The target is N-glycosidase YbiA from Burkholderiaceae.

Target sequence: MRKVDNITAFFGADDVFSNWHVAPFTYHDVRFNCVEQFKMFSKARLFGDEEIAAKILAFPHPASQKALGRTVRDFKDSVWLAKRESIVFVGCREKFAQNPPLLKILLESAPTVLVEASPTDRTWGVGLNDRDPRITDPTKWRGRNLLGITLMRVRDQLSST

Starting minibinder: QIKYSEEAIELYEEYVEVIKQFPNPGTLPSIEEVFKVFTEEEFKELIKILKEDLKSGEVQSSSD

Predicted complex (target, then binder):
Amino acid sequence: MRKVDNITAFFGADDVFSNWHVAPFTYHDVRFNCVEQFKMFSKARLFGDEEIAAKILAFPHPASQKALGRTVRDFKDSVWLAKRESIVFVGCREKFAQNPPLLKILLESAPTVLVEASPTDRTWGVGLNDRDPRITDPTKWRGRNLLGITLMRVRDQLSST
Amino acid sequence: QIKYSEEAIELYEEYVEVIKQFPNPGTLPSIEEVFKVFTEEEFKELIKILKEDLKSGEVQSSSD
Repeated sequence: MRKVDNITAFFGADDVFSNWHVAPFTYHDVRFNCVEQFKMFSKARLFGDEEIAAKILAFPHPASQKALGRTVRDFKDSVWLAKRESIVFVGCREKFAQNPPLLKILLESAPTVLVEASPTDRTWGVGLNDRDPRITDPTKWRGRNLLGITLMRVRDQLSST
Repeated sequence: QIKYSEEAIELYEEYVEVIKQFPNPGTLPSIEEVFKVFTEEEFKELIKILKEDLKSGEVQSSSD
């Protein structure tokens, strides 16, 4: 991660804030190794695709989990768009709540704005890499930063407990 | 002891080589763990998708 001005920019599995960071947690008696696994498992379950859900749990690498999530059957974009933010919120909350060393890092990141510096993801990231000089100016971002927003909501919730 | 076809072994080796090109490949499933939940055709499709992600540079971030 890279701290500059009032932001903490993160990208990739080595960064604590990434959904690809290995951080085991359990939710409703199912174990997940990262938020990506939780996200894609929850997507498969949302559409009743129990076969893909089982495959996602069987593959530890988040690249495979992501790829399997794109094969979920009976997918409806409007249904997913309505649920994806709450799903990722729950996954991130449980990840940090169940891993105290990571929770400490999350809480200590305040008051900085958390930014997913993904050059390719304009939904969850800002569409810029962390070295782009525009990363410190939100008016120049090319993405919505939904992951950064979600992580800041989790940070706020867990700081009050 | 389970014996796998030559094609299954080649697919598994191909998966290993493809996933290593992603940053921080981490722990990989065994060939047994793969074929407990995949047919060879399903696994071939997974490998194809991973190769497409490598070409597009979608290698470290979530997508929908």

All structures and outcomes here are computed predictions, not assay results.

The first step is F22L, at a binder loop phenylalanine that rests on target Ala63. The resulting binder is predicted to be about as tight as the starting design, which remains the baseline. Leucine leans on target His61 instead, so an aromatic ring seems optional here.

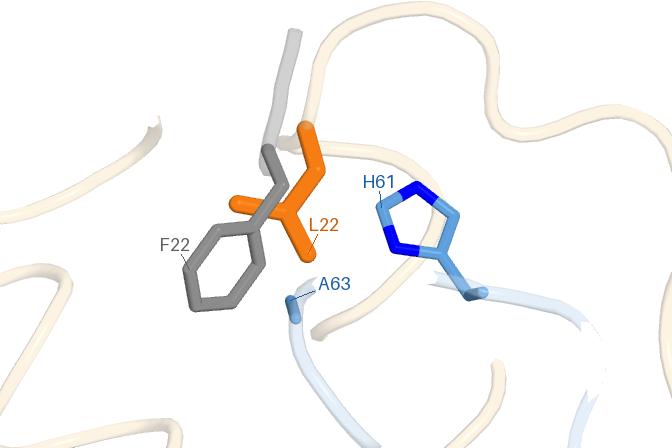
F22L beside target His61 and Ala63, with the old side chain gray, the new one orange and target residues blue. The close-ups each come from a single predicted structure, whose polar contacts are dashed; some don't hold up in repeat predictions, and the text doesn't count them.

Next is F38Y/G57N, both in loops. Binder Phe38 lies against target Lys55, Phe59 and Leu68, while Gly57 grazes target Thr120. Predicted outcome: loss of affinity, so the pair is dropped. Tyrosine keeps the same partners and asparagine has no lasting contact, leaving the cause unclear. A hydroxyl may suit this greasy patch poorly, or the loop may need glycine's flexibility.

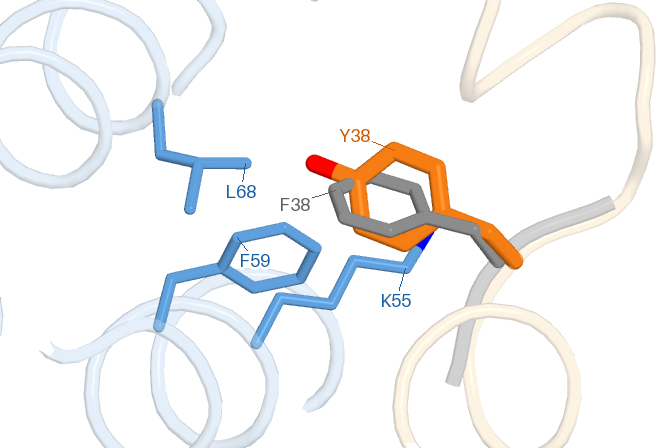
F38Y with target Lys55, Phe59 and Leu68.

S63E changes a serine in the binder's tail whose backbone hydrogen-bonds to target Lys39. The thing to know is that it leaves the modelled binding strength about where it was. Glutamate forms a salt bridge with target Arg70 and reaches Met40 and Lys66, but the cost of ordering a flexible tail may cancel the benefit. Serine stays.

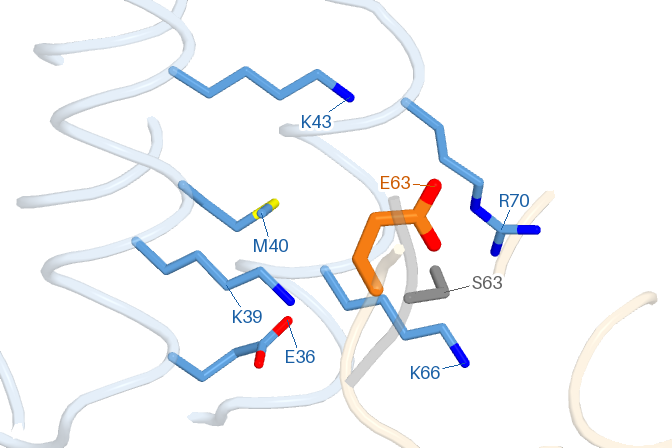
S63E among target Glu36, Lys39, Met40, Lys66 and Arg70.

L50R replaces a leucine on binder helix 3 that sits against target Ala63 and Ala67. Should this edit be made, recognition of the target is expected to deteriorate sharply, so it is rejected. The variant cannot be placed on the target with confidence. Two alanines offer a small nonpolar surface, which probably cannot accommodate a long side chain with a charge to bury.

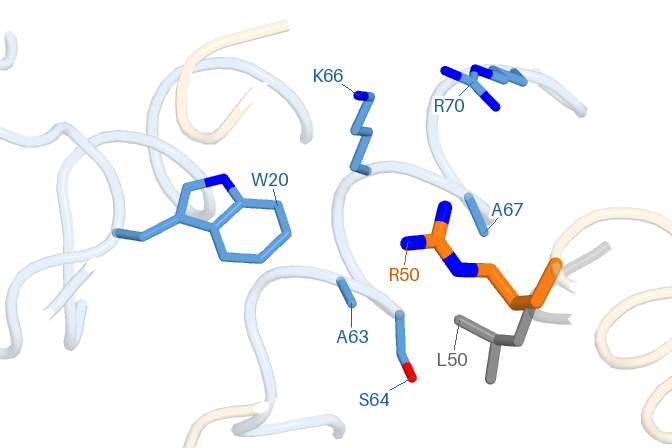
L50R near target Ala63, Ser64, Lys66 and Ala67.

In E58W/D64N, binder Glu58 starts with a salt bridge and a backbone hydrogen bond to target Lys66. Binder Asp64 pairs with target Lys39 and Arg84 and hydrogen-bonds to Lys43, Trp80 and Trp124. Computed affinity afterwards stands level with the baseline, and neither edit is kept. Tryptophan lies along target Lys66, retaining the backbone bond, while asparagine bonds to target Trp80 and Thr123. The lost salt bridges may be worth little, or the new contacts may compensate.

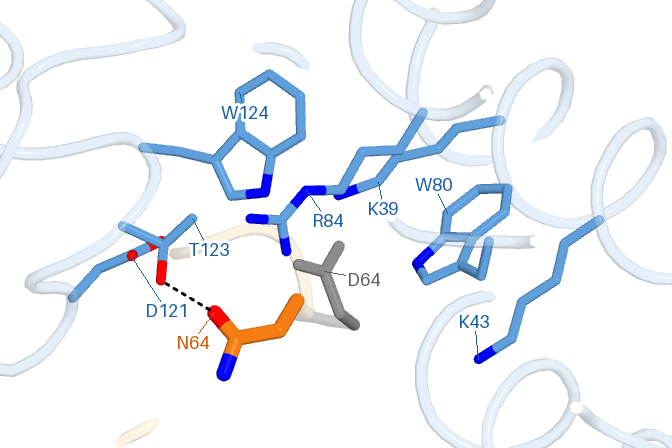
D64N with target Lys39, Trp80, Arg84, Thr123 and Trp124.

Q60E alters a binder tail glutamine that touches target Phe11 and Gly12 and hydrogen-bonds to the backbone of Ala13. The resulting binder is predicted to hold about as tightly as the baseline, which is unchanged. Glutamate makes the same contacts, suggesting that this site tolerates a negative charge without rewarding it.

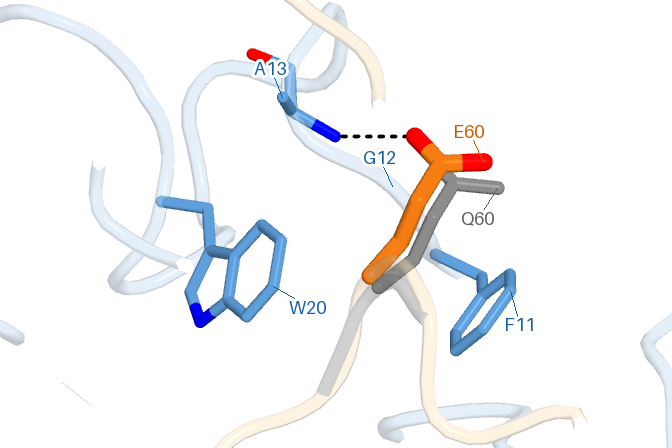
Q60E beside target Phe11, Gly12, Ala13 and Trp20.

V37Y/L46Y edits two binder helices: Val37 on helix 2 touches target Lys55, and Leu46 on helix 3 meets target Phe59 and Leu68. The predicted outcome is a loss of affinity, and both are discarded. Tyr37 extends to target Ala58 and Phe59, and Tyr46 hydrogen-bonds to target Ser64. However, binder positions 15, 43 and 46 all lose target Phe59, so the bulkier rings may be prying apart the packing around it.

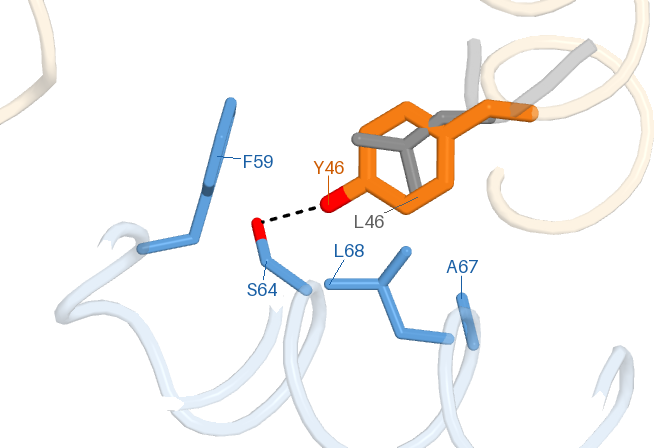
L46Y with target Phe59, Ser64, Ala67 and Leu68.

The next step is D53M/Q60D. Asp53, on binder helix 3, forms a salt bridge with target Arg70, and Gln60 lies along the target loop from Phe11 to Ala13. This pair strengthens the predicted interaction and becomes the baseline. Met53 covers target Ala63, Lys66 and Ala67, plausibly extending the nonpolar contact made by binder Leu50. Asp60 bonds to target Ser18 and the Gly12 backbone, though it nears the like charge of target Glu116. Neither edit is tested alone, so the credit cannot be divided.

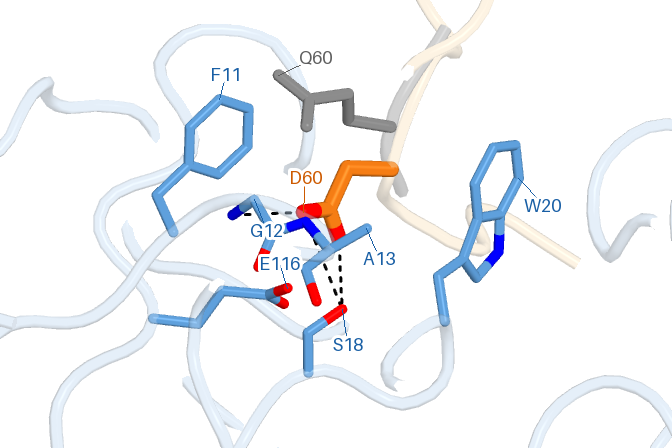
Q60D among target Phe11, Gly12, Ala13, Ser18 and Glu116.

S56G removes a side chain at the end of binder helix 3 that only brushes target Thr120. With this edit, recognition is expected to continue essentially unaltered, and serine is retained. Glycine makes no stable target contact, which fits a position that contributes little directly.

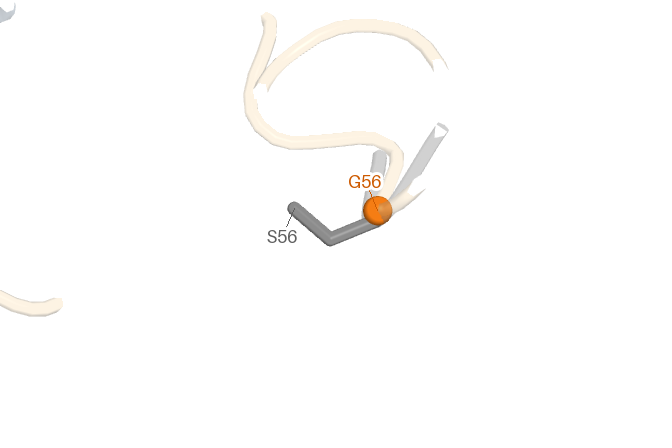
S56G, with no target residue near enough to draw.

F38M returns to the binder loop phenylalanine that contacts target Lys55, Phe59 and Leu68. Predicted affinity after the edit stands above the baseline, so methionine is carried forward. It keeps target Lys55 and Phe59 while giving up Leu68. Binder Val37 also picks up target Ala58, and binder Asn24 reaches target Ala13. A flexible nonpolar chain may let its neighbours settle better than a rigid ring does.

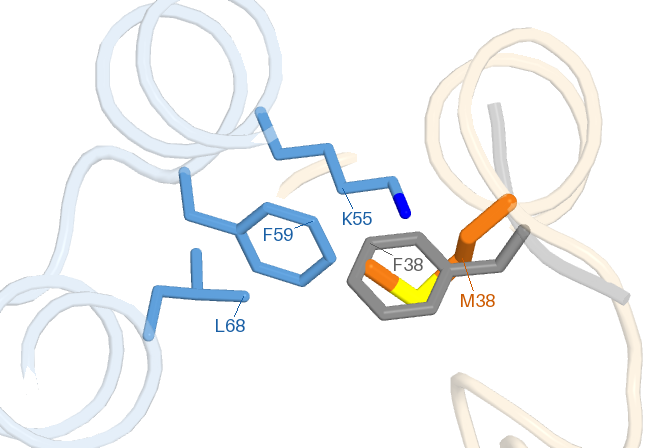
F38M against target Lys55, Phe59 and Leu68.

Now take Y15W/I49Y. Tyr15, on binder helix 1, rests against target Phe59 and hydrogen-bonds to Ser64, while Ile49 on helix 3 touches target Ala67. The resulting binder is predicted to be far looser than the baseline and is rejected. Trp15 keeps target Phe59 but loses the hydrogen bond, and Tyr49 shifts to target Thr71. Binder Asn24 also loses its backbone bond to target His61. Either enlarged side chain could be disturbing a close fit.

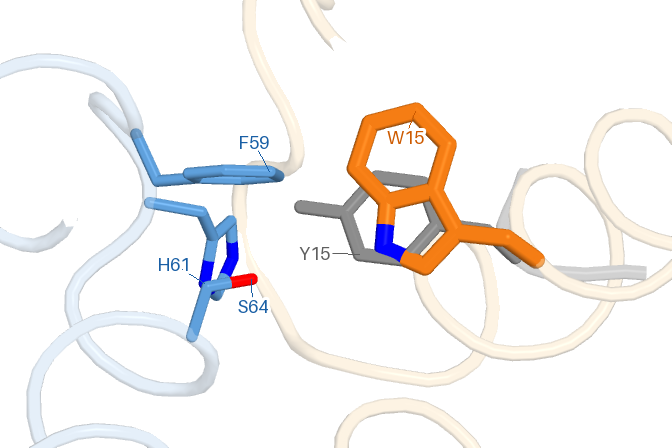
Y15W beside target Phe59, His61 and Ser64.

In T27L/S56N/D60N, binder loop residue Thr27 starts out skimming target Pro60 and His61. Binder Ser56 has no stable partner, and Asp60 sits on target Phe11 and Gly12, bonding in this baseline to the Ala13 backbone. Predicted outcome: gain of affinity, and all three edits are kept. Leu27 nestles against target Val22, Pro60 and His61, while Asn56 grazes target Thr120 and Asn60 preserves aspartate's contacts. The added nonpolar packing is a plausible cause, but removing a charge may help too.

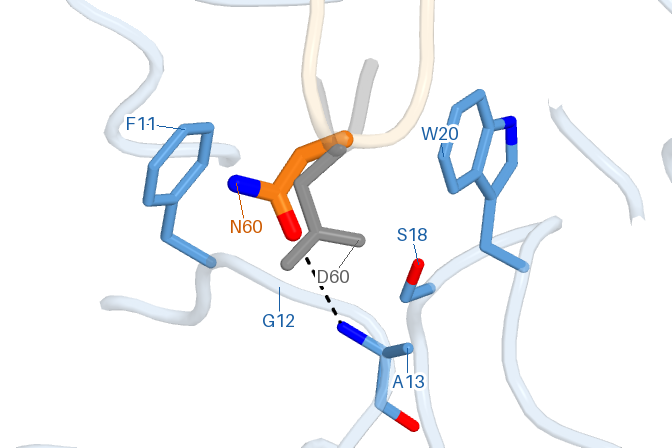
D60N with target Phe11, Gly12, Ala13, Ser18 and Trp20.

D64F replaces the binder's terminal aspartate, now paired with target Arg70. The edit leaves the modelled strength of the interaction more or less alone and is not adopted. Phenylalanine finds no lasting partner. As with the earlier asparagine, losing the charge carries no clear cost, probably because the tail is mobile and exposed to water.

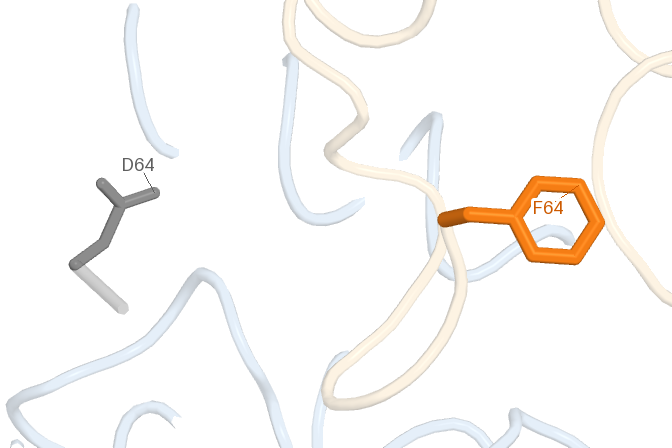
D64F, with the old binder overlaid on the new pose and no target residue close enough to show.

L28A/M53L changes binder loop residue Leu28, in marginal contact with target Pro60, and Met53, which covers target Ala63, Lys66 and Ala67. Should both be made, recognition is predicted to deteriorate, so the baseline holds. The binder docks differently, with Leu53 against target Ile52 and Thr71. Branched leucine may fit methionine's site poorly, or Leu28 may support its own loop, and the changed pose makes it hard to say.

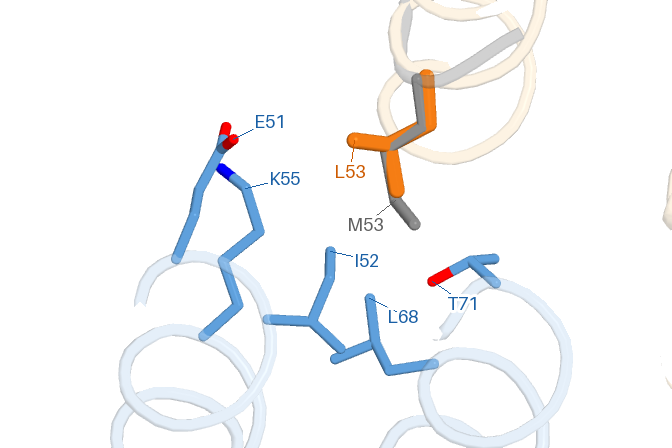
M53L, with the old binder overlaid on the new pose, near target Ile52, Lys55, Leu68 and Thr71.

With L27H/V59N, the binder gives up Leu27, set against target Val22, Pro60 and His61, and tail residue Val59, which hardly reaches target Trp20. Computed affinity stands below the baseline, and the pair is dropped. His27 retains only target Pro60, while Asn59 remains peripheral, and the tail loses hydrogen bonds to target Ala13 and Lys39. The result fits a preference for nonpolar packing at position 27, without isolating it.

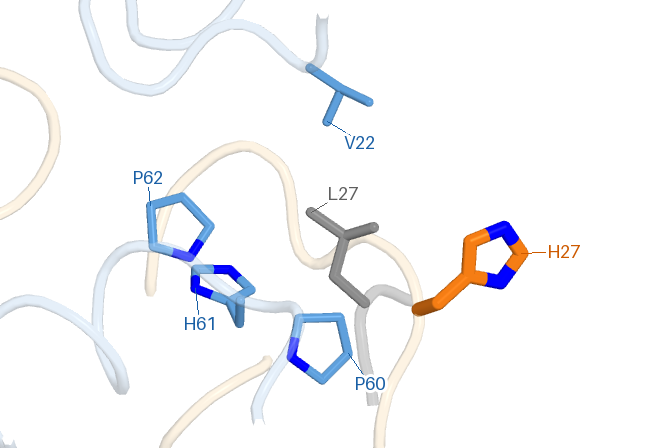
L27H beside target Val22, Pro60, His61 and Pro62.

I49E/V59A/N60Y edits binder Ile49 on target Ala67, Val59 at the fringe of target Trp20, and Asn60 along target Phe11 to Ala13. The resulting binder is modelled as about equally tight, and the baseline stays. Glu49 keeps target Ala67 and adds a salt bridge to Arg70, Ala59 remains marginal, and Tyr60 holds only target Phe11. These sites may be tolerant, or a gain may be masking a loss.

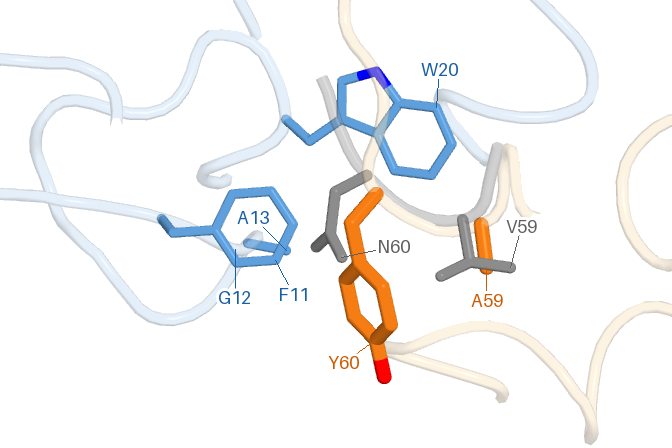
N60Y and V59A with target Phe11, Gly12, Ala13 and Trp20.

S61N changes a binder tail serine in faint contact with target Trp20 and Asp121. The prediction is no real change in affinity, so serine remains. Asn61 touches target Phe11 and uses its backbone to bond with Trp20 and Lys66. Meanwhile binder Ser62 and Ser63 lose backbone bonds to target Lys39 and Asp121, so the tail seems to trade one attachment for another.

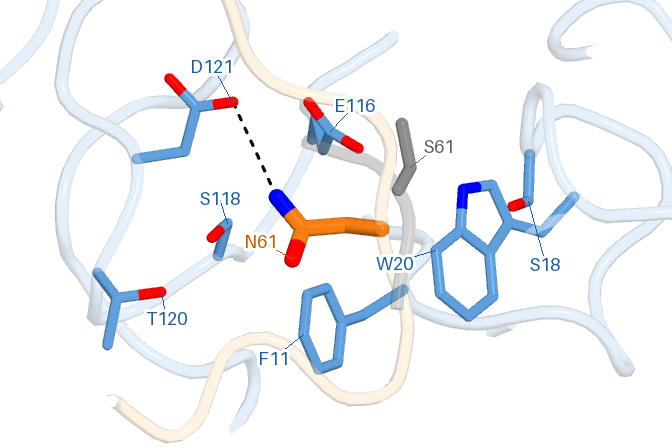
S61N among target Phe11, Trp20, Thr120 and Asp121.

I19V shortens an isoleucine on binder helix 1 that meets target His61. The thing to know here is that predicted binding is largely unaffected, and isoleucine is kept. Valine still reaches the same histidine, so the extra carbon appears dispensable.

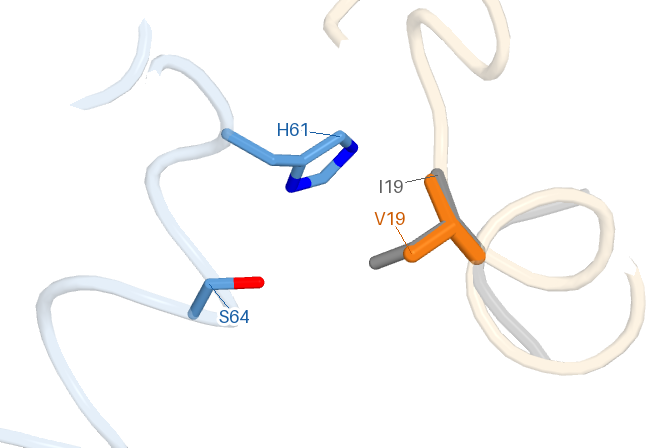
I19V next to target His61 and Ser64.

The best design overall carries T27L/F38M/D53M/S56N/Q60N and ranks far above the start in predicted binding.

Its sequence: QIKYSEEAIELYEEYVEVIKQFPNPGLLPSIEEVFKVMTEEEFKELIKILKEMLKNGEVNSSSD

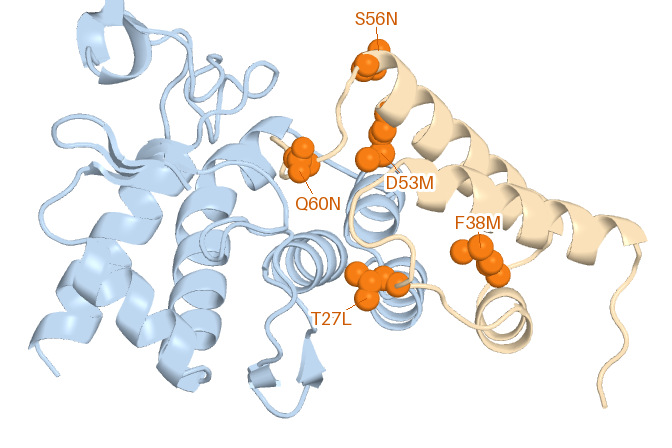
The whole final complex, with the target pale blue, the binder pale orange and side chains that differ from the start as orange spheres.

For this target, the predictions favor close, mostly nonpolar packing along its stretch from Lys55 to Leu68. Target Phe59 is surrounded by binder Tyr15, Pro29, Val34, Met38, Phe43 and Leu46, with Tyr15 also bonding to target Ser64. Flexible methionine at binder position 38 is the one gain shown by a lone edit. Target Ala63 and Ala67 suit aliphatic partners such as binder Leu50 and Met53, while target Val22, Pro60 and His61 suit a leucine at binder position 27, beside the backbone bonds from binder Pro23 and Asn24 to that histidine. The evidence for positions 27 and 53 comes from combined edits.

The clearest thing to avoid is arginine at binder position 50. The predictions also disfavor larger aromatics at 15 and 49 together or at 37 and 46 together, and the combinations containing Tyr38, His27 or Leu53. Binder positions 19 and 22 accept somewhat smaller hydrophobic residues, and the tail tolerates varied chemistry. Added salt bridges to target Arg70 bring no clear predicted gain, so the computed advantage seems to lie with nonpolar side chains sized to fit the central patch.